Scientist: The target is a DUF4145 domain-containing protein from Bacteria candidate phyla.

Its sequence is: MSFLTKLLGLDRVFSRSTVSSQTEDKIKVEWKNINILLAGKAPSQLRQALISADKCLDNALGDIVDGKTLGERLKKSQNKFDRNVYNNIWEAHKIRNSLIHESGYEPPHFMLTKGIDDLKRGLEALGVFVER

The starting minibinder is: MTAKEEAARLYIAMFRYYARQGDREGAQRVYQEFFRFWVRANDDDDPDDELFPYMKEMHRLYYEYFGQ

Predicted structure:
């Protein structure tokens, strides 16, 4: 691995393409709060949990990929995820943007919980593993 | 009206049809298919989502039928 990486000049890319331990620790702390909100199961708590989960993925990708928004970073990150994981992240992110743009907008509860799990899968694909 | 808007109106009509028939599984499937269509139809960074009013209407119908 290291010989091919250095030969092709990819070692700089791989060195800079990992989530920092500082960001990982911050995400792990925030995910404990997300789990508290999930256990609450109230609509407002599920909405907040989804928004916080989206921000966690944004923070993780922010260490790896340039962009002004998570949407911009996601467009540049297709090769970092399996196709299904990538598509599911986009679906979860669309829900989050809709929550921000429209007060009183209430997606079905199953879409909120699925979105949070899909964003967790995205973090795992980047090497960030959070507790239940 | 665009082809995307015509498709969105069809999804809404299909949802109404299944709901009137009491076909909960059909209504649920149509909702999920429309949601996936909506996600893929627009650039997520574009604030001018021409399909958002249709998605908002579909969520209103979903809530009326399923209760959440």
């Amino acid at each position: 691995m290291s010989f091919l990486t250095k030969l092709l000049g990819l070692d700089r890319v791989f060195s800079r393409s990992t989530v920092s331990s500082q960001t990982e620790d911050k995400i792990k702390v925030e995910w404990k709060n997300i789990n508290i909100l999930l256990a609450g199961k109230a609509p407002s708590q599920l909405r907040q949990a989804l928004i916080s989960a989206d921000k966690c993925l944004d923070n993780a990708l922010g260490d790896i990929v340039d962009g002004k928004t998570l949407g911009e970073r996601l467009k540049k990150s297709q090769n970092k995820f399996d196709r299904n994981v990538y598509n599911n992240i986009w679906e979860a992110h669309k829900i989050r943007n809709s929550l921000i743009h429209e007060s009183g907008y209430e997606p079905p509860h199953f879409m909120l919980t699925k979105g949070i799990d899909d964003l967790k899968r995205g973090l795992e694909a980047l090497g960030v593993f959070v507790e239940r | 009206m665009t082809a995307k808007e015509e498709a969105a109106r069809l999804y809404i009509a299909m949802f109404r049809y299944y709901a009137r028939q009491g076909d909960r599984e059909g209504a649920q499937r149509v909702y999920q298919e429309f949601f996936r269509f909506w996600v893929r139809a627009n650039d997520d960074d574009d604030p001018d989502d021409e399909l958002f009013p249709y998605m908002k209407e579909m969520h209103r119908l979903y809530y009326e039928y399923f209760g959440q």

Colleague: All structures and outcomes here are computed rather than measured, with each effect judged by comparing modelled interfaces.

Scientist: I'm thinking about D46→E for the binder. Is it worth it?

Colleague: Not for binding; no change is expected. This lengthens an acidic loop residue, but neither version has a reliable placement on the target, so there are no contacts to compare. The starting sequence remains the working design.

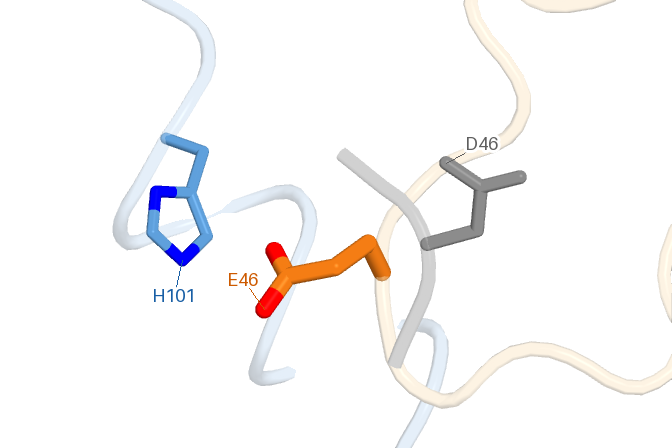
D46→E is shown with target H101, with the old side chain gray, the new one orange and the target's residues blue. Each close-up shows one of several predicted models, with close polar atoms joined by dashes; the text follows the consensus of the predictions, so the two can differ.

Scientist: What does Q32→I do to the binder's affinity?

Colleague: Nothing meaningful; predicted affinity holds steady. The isoleucine, in helix 2, rests against target F110, where the glutamine had no dependable placement. That nonpolar contact brings no overall gain, so Q32 stays.

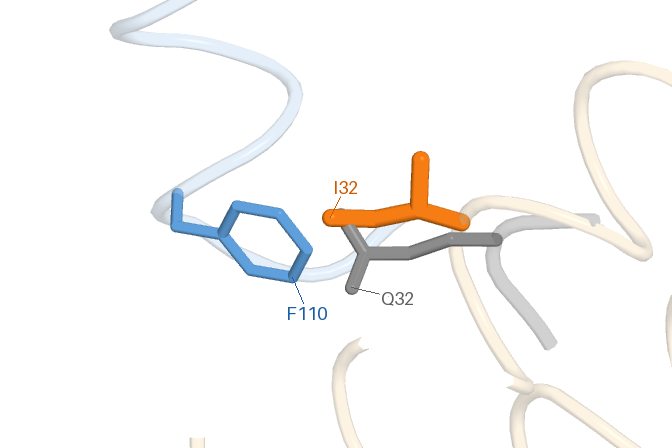
Q32→I is shown with target F110.

Scientist: Is Q28→E harmful or helpful to the complex?

Colleague: Helpful, by prediction. The previously unsettled binder takes a defined position, with E28 of helix 2 against target F110. An aromatic ring is no obvious partner for a negative charge, so that contact alone doesn't explain the gain. This mutant becomes the working design.

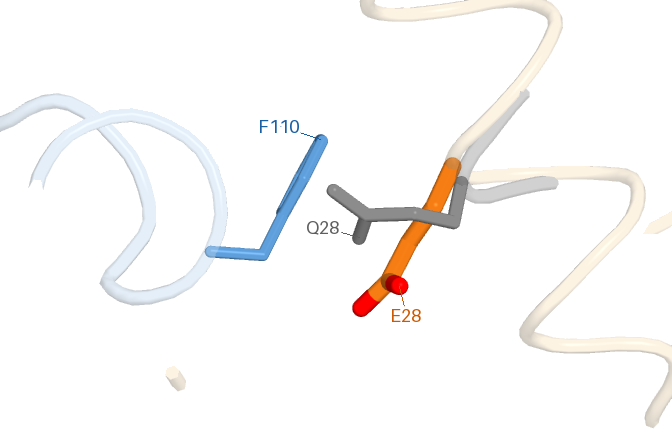
Q28→E is shown with target F110, the old binder laid onto the new pose.

Scientist: I'm worried R40→K might wreck binding. Should I be?

Colleague: No, it is predicted to leave binding alone. R40 in helix 2 only grazes target N87, and lysine keeps the charge without any lasting contact. There seems to be little to lose here, and R40 stays.

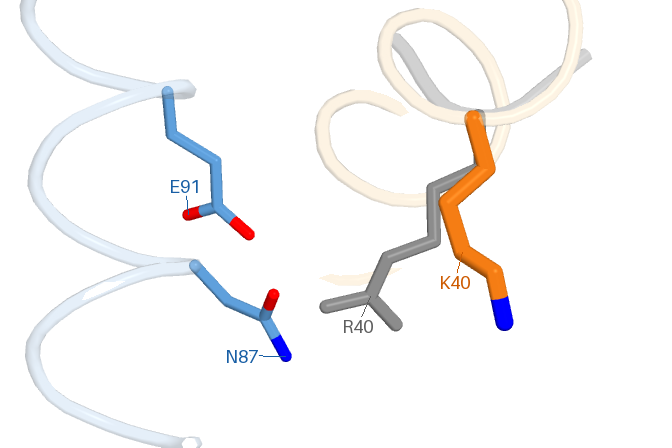
R40→K is shown with target N87 and E91.

Scientist: Is F35→V/W38→A/R40→G worth making?

Colleague: Probably not; binding is predicted to fall. In helix 2, F35 lies against target E91, K94, I95 and M111, W38 against target K94, and R40 brushes target N87. With all three shortened, the docking becomes uncertain. Lost aromatic packing or a helix loosened by glycine could be responsible, but the effects can't be separated. The mutant is dropped.

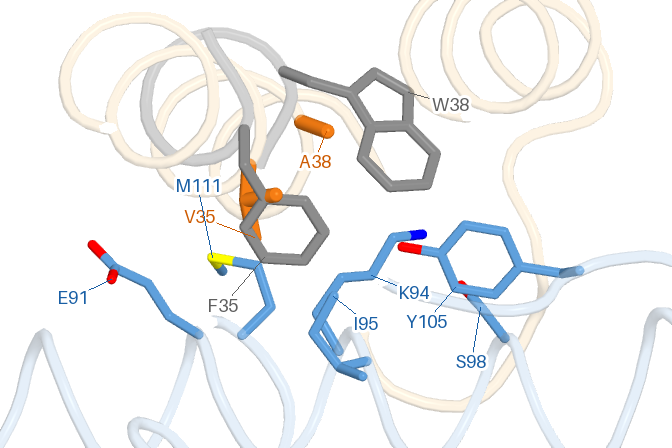
F35→V/W38→A is shown with target E91, K94, I95, S98, Y105 and M111.

Scientist: What does F35→W do to affinity?

Colleague: Predicted affinity stays about level. Tryptophan keeps phenylalanine's contacts with target E91, K94, I95 and M111, and adds a hydrogen bond to the E91 backbone. The larger ring apparently fits, but a new hydrogen bond may only repay the cost of taking polar groups out of water. F35 stays.

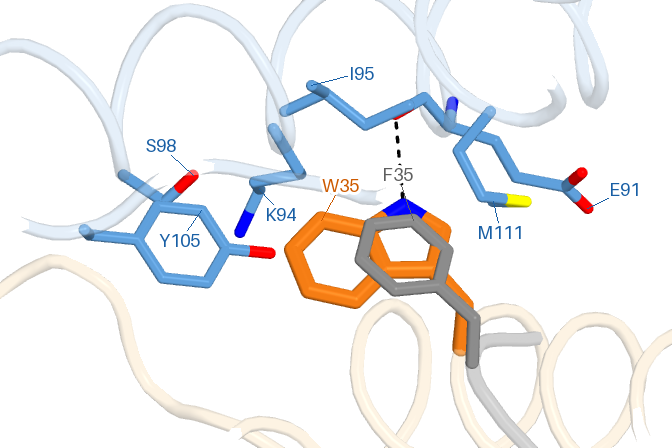
F35→W is shown with target E91, K94, I95, S98, Y105 and M111.

Scientist: Does E28→K/F52→Y/Y63→I help or harm the complex?

Colleague: Neither; it is modelled as roughly neutral. K28 still meets target F110, and Y52 in helix 3 still meets target E102. Further along that helix, I63 has no hydroxyl, loses tyrosine's hydrogen bonds to the backbone of target E106 and P107, and only skims E106.

Elsewhere, binder Q32 leaves target K114, binder F35 leaves target K94, and binder R36 loses its salt bridge to target E91. Binder D44 gains a hydrogen bond to target N97, but it is unclear why the losses cost so little. The working design is unchanged.

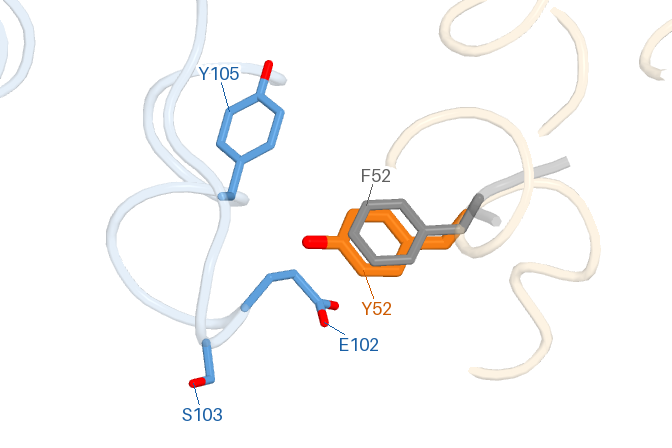
F52→Y is shown with target E102, S103 and Y105.

Scientist: Should I worry about E28→F?

Colleague: Yes, binding is predicted to worsen. Glutamate sits against target F110, and although two aromatic rings can pack well together, this mutant has no trustworthy placement. A hydrophobic neighbour apparently isn't reason enough for a hydrophobic substitution. E28 stays.

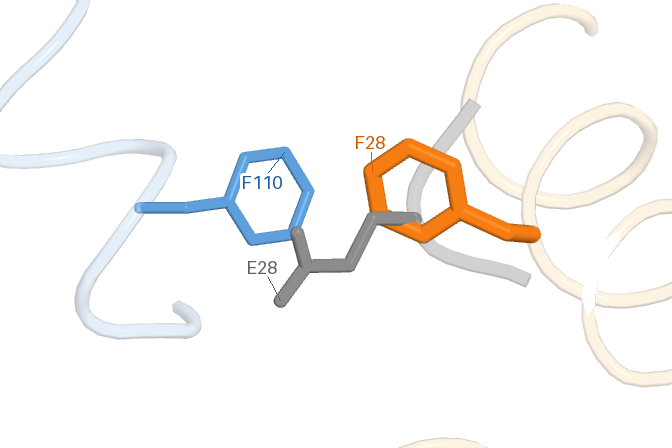
E28→F is shown with target F110.

Scientist: How about E28→K on its own? Is it worthwhile?

Colleague: Probably not; weaker binding is expected. Reversing the charge beside target F110 leaves the docking unresolved. Lysine was tolerated alongside F52→Y/Y63→I, so its effect seems to depend on the rest of the binder. E28 is kept.

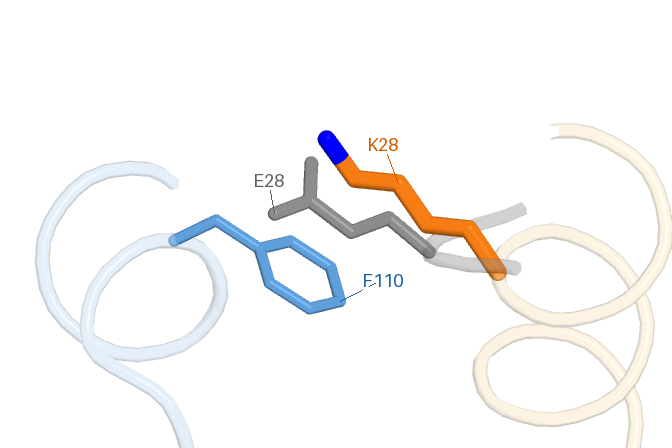
E28→K is shown with target F110.

Scientist: What happens to affinity with Q32→K/N42→Q/Y62→H?

Colleague: It is predicted to drop sharply. In the working design, Q32 touches target M111 and K114, loop residue N42 grazes target K94, and Y62 in helix 3 covers target P108 and F110. The mutant finds no settled position. Lysine might repel target K114, and histidine might cover the proline and phenylalanine less well, but neither effect is isolated. None is kept.

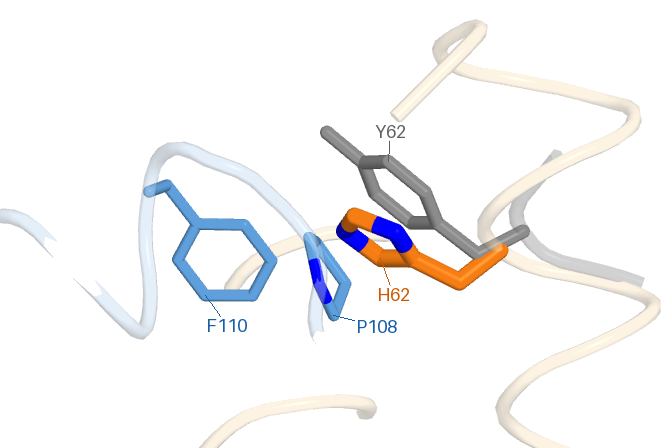
Y62→H is shown with target P108 and F110, the mutant laid onto the earlier design's pose.

Scientist: Is E28→A harmful or helpful?

Colleague: Very harmful, in the prediction. Cutting the side chain that meets target F110 down to a methyl group leaves the binder without a clear placement. Glutamine, phenylalanine, lysine and alanine all trail glutamate in this background, suggesting that its reach and negative charge matter together, though no salt bridge appears to confirm that. E28 stays.

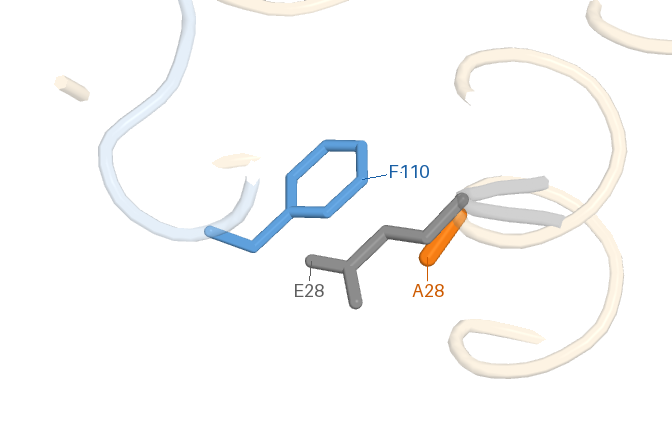
E28→A is shown with target F110, the mutant laid onto the earlier design's pose.

Scientist: Could H59→F wreck binding?

Colleague: Yes, binding is predicted to be far worse. H59 in helix 3 lies against target E106 and P107 and hydrogen-bonds to the E106 backbone. Phenylalanine's ring cannot make that bond, and the docking becomes unreliable. This target loop probably needs a polar partner here, so the mutant is set aside.

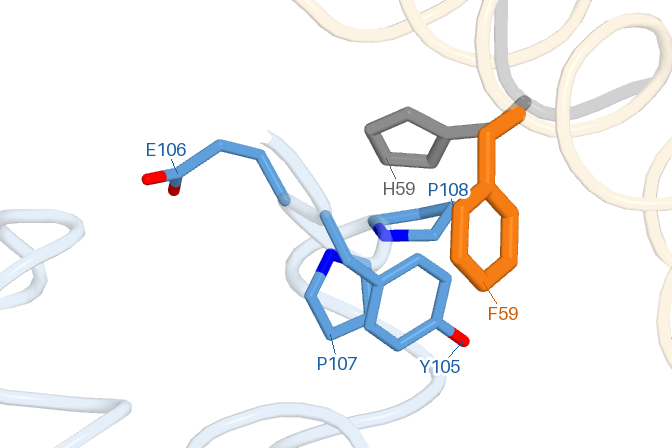
H59→F is shown with target Y105, E106, P107 and P108, the mutant laid onto the earlier design's pose.

Scientist: I'm considering H59→N. Is it worth it?

Colleague: Probably, yes. A large gain in binding is predicted. Asparagine keeps the packing and backbone hydrogen bond with target E106 while giving up target P107, and binder W38 gains contact with target Y105. A smaller polar side chain may let the binder sit better against this loop. This is the new working design.

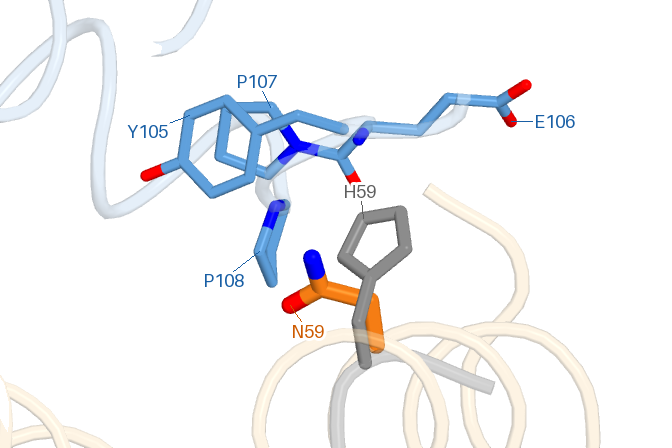
H59→N is shown with target Y105, E106, P107 and P108.

Scientist: What does V39→Y/K56→Q/N59→K do to affinity?

Colleague: It greatly lowers predicted affinity. Y39 in helix 2 keeps valine's contact with target K94, while Q56 in helix 3 only brushes target G104, where lysine rested. K59 keeps the packing and backbone bond with target E106 and also reaches target Y105.

However, the binder shifts: its F52 leaves target E102, and its Y63 loses both packing and hydrogen bonding with target E106. The larger residues at 39 and 59 may push it out of register, though no single substitution can be blamed. The working design stands.

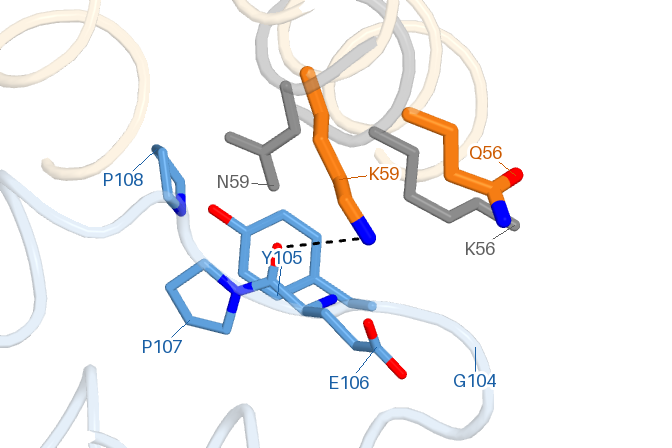
K56→Q/N59→K is shown with target G104, Y105, E106, P107 and P108.

Scientist: Is Y31→L/F35→V/V39→T harmful or helpful to the complex?

Colleague: Helpful; stronger binding is predicted. All three sit in helix 2. L31 keeps target F110 and M111 but releases P108. V35 keeps target E91 but releases K94, I95 and M111. T39 trades valine's contact with target K94 for W90 and E91.

Elsewhere, binder D49 gains a salt bridge to target K94, binder D44 meets target W90, and binder F52 meets target S98. Binder W38 leaves target Y105, and binder N59 loses its bond and packing with target E106. A slimmer helix face may let the acidic loop approach, but the credit belongs to the set. F35→V also appeared in a mutant that fared worse, so context seems to matter. All three are carried forward.

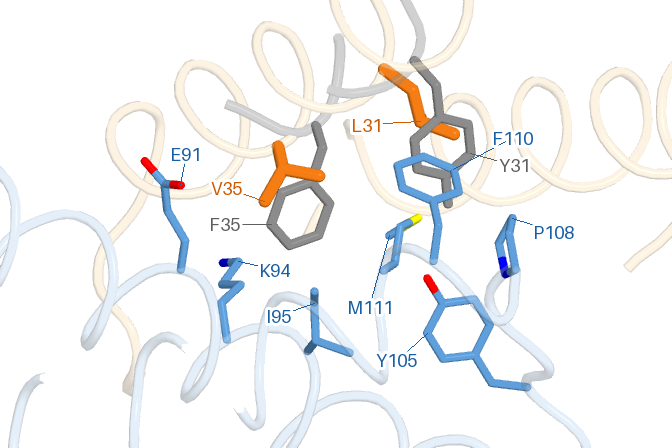
Y31→L/F35→V is shown with target E91, K94, I95, Y105, P108, F110 and M111.

Scientist: Should I be worried about E28→L/Q32→W/Y62→Q?

Colleague: Yes, a steep loss of binding is expected. All three original residues touch target F110, with Q32 also against target K114 and Y62 against target P108. The mutant has no convincing placement, plausibly because so much around F110 changes at once. It is not kept.

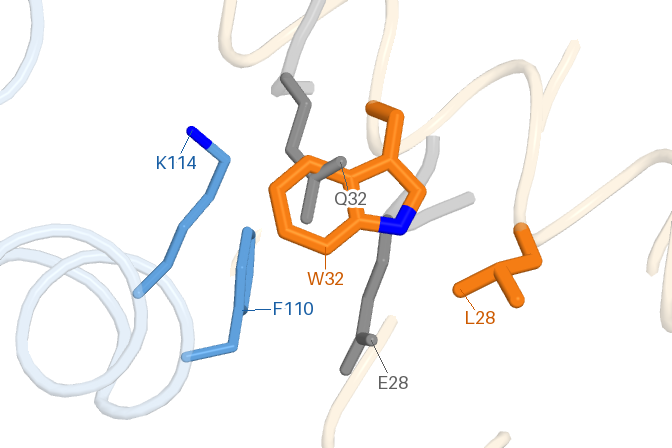
E28→L/Q32→W is shown with target F110 and K114.

Scientist: Would P47→L be worth making?

Colleague: Not for binding; little change is predicted. Replacing proline could loosen the binder's loop, but neither residue makes sustained contact with the target, which probably explains the indifference. P47 stays.

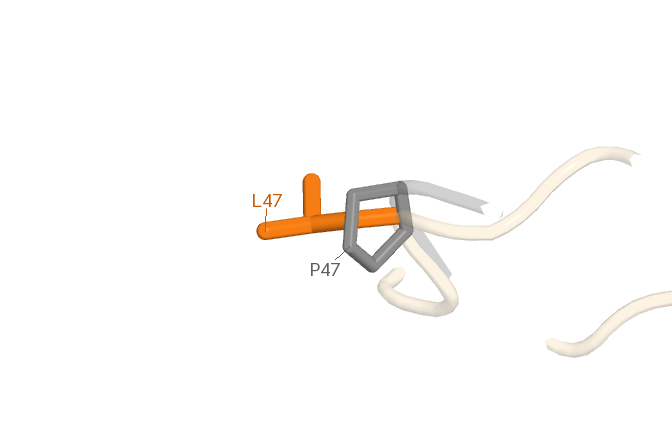
P47→L is shown with no target residue near enough to draw.

Scientist: Which design is best overall?

Colleague: The one carrying Q28→E/Y31→L/F35→V/V39→T/H59→N. It is predicted to bind far better than the start, with a confidently modelled interface.

Its sequence is: MTAKEEAARLYIAMFRYYARQGDREGAERVLQEFVRFWTRANDDDDPDDELFPYMKEMNRLYYEYFGQ

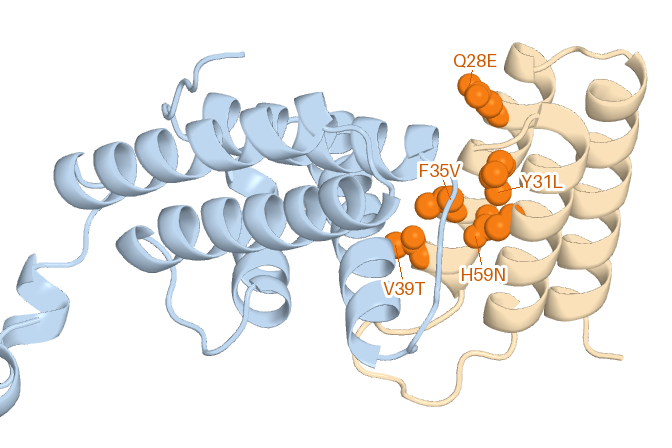
The final complex is shown with the target pale blue, the binder pale orange and side chains that differ from the start as orange spheres.

Scientist: So what does this target want from a binder?

Colleague: The predictions favor surrounding target F110 with a mix of polar and nonpolar binder residues: E28, L31, Q32 and Y62. Glutamate at 28 has the most direct support. Along helix 2, they favor compact V35 and T39, together with L31, placing those two against target E91, while binder W38 lies on target K94.

They also favor complementary charges. Binder R36 pairs with target E91, binder D44 and D45 with target K75, and binder D49 with target K94, which also hydrogen-bonds to binder N42. These pairings appear in the final model, but none is tested alone.

In helix 3, they favor a small polar residue at 59, where asparagine ends up hydrogen-bonded to target Y105 and resting on P108. Binder F52 supplies an aromatic face to target S98, E102 and Y105, and binder Y63 bonds to the backbone of target E106 and P107. Beyond the helix, binder Q68 holds target H109.

The predictions argue against replacing E28, putting phenylalanine at 59, or remodelling several neighbours of target F110 at once. The combinations that strip 35, 38 and 40 or enlarge 39 and 59 also fare poorly, while the single substitutions at 40, 46 and 47 offer no expected gain.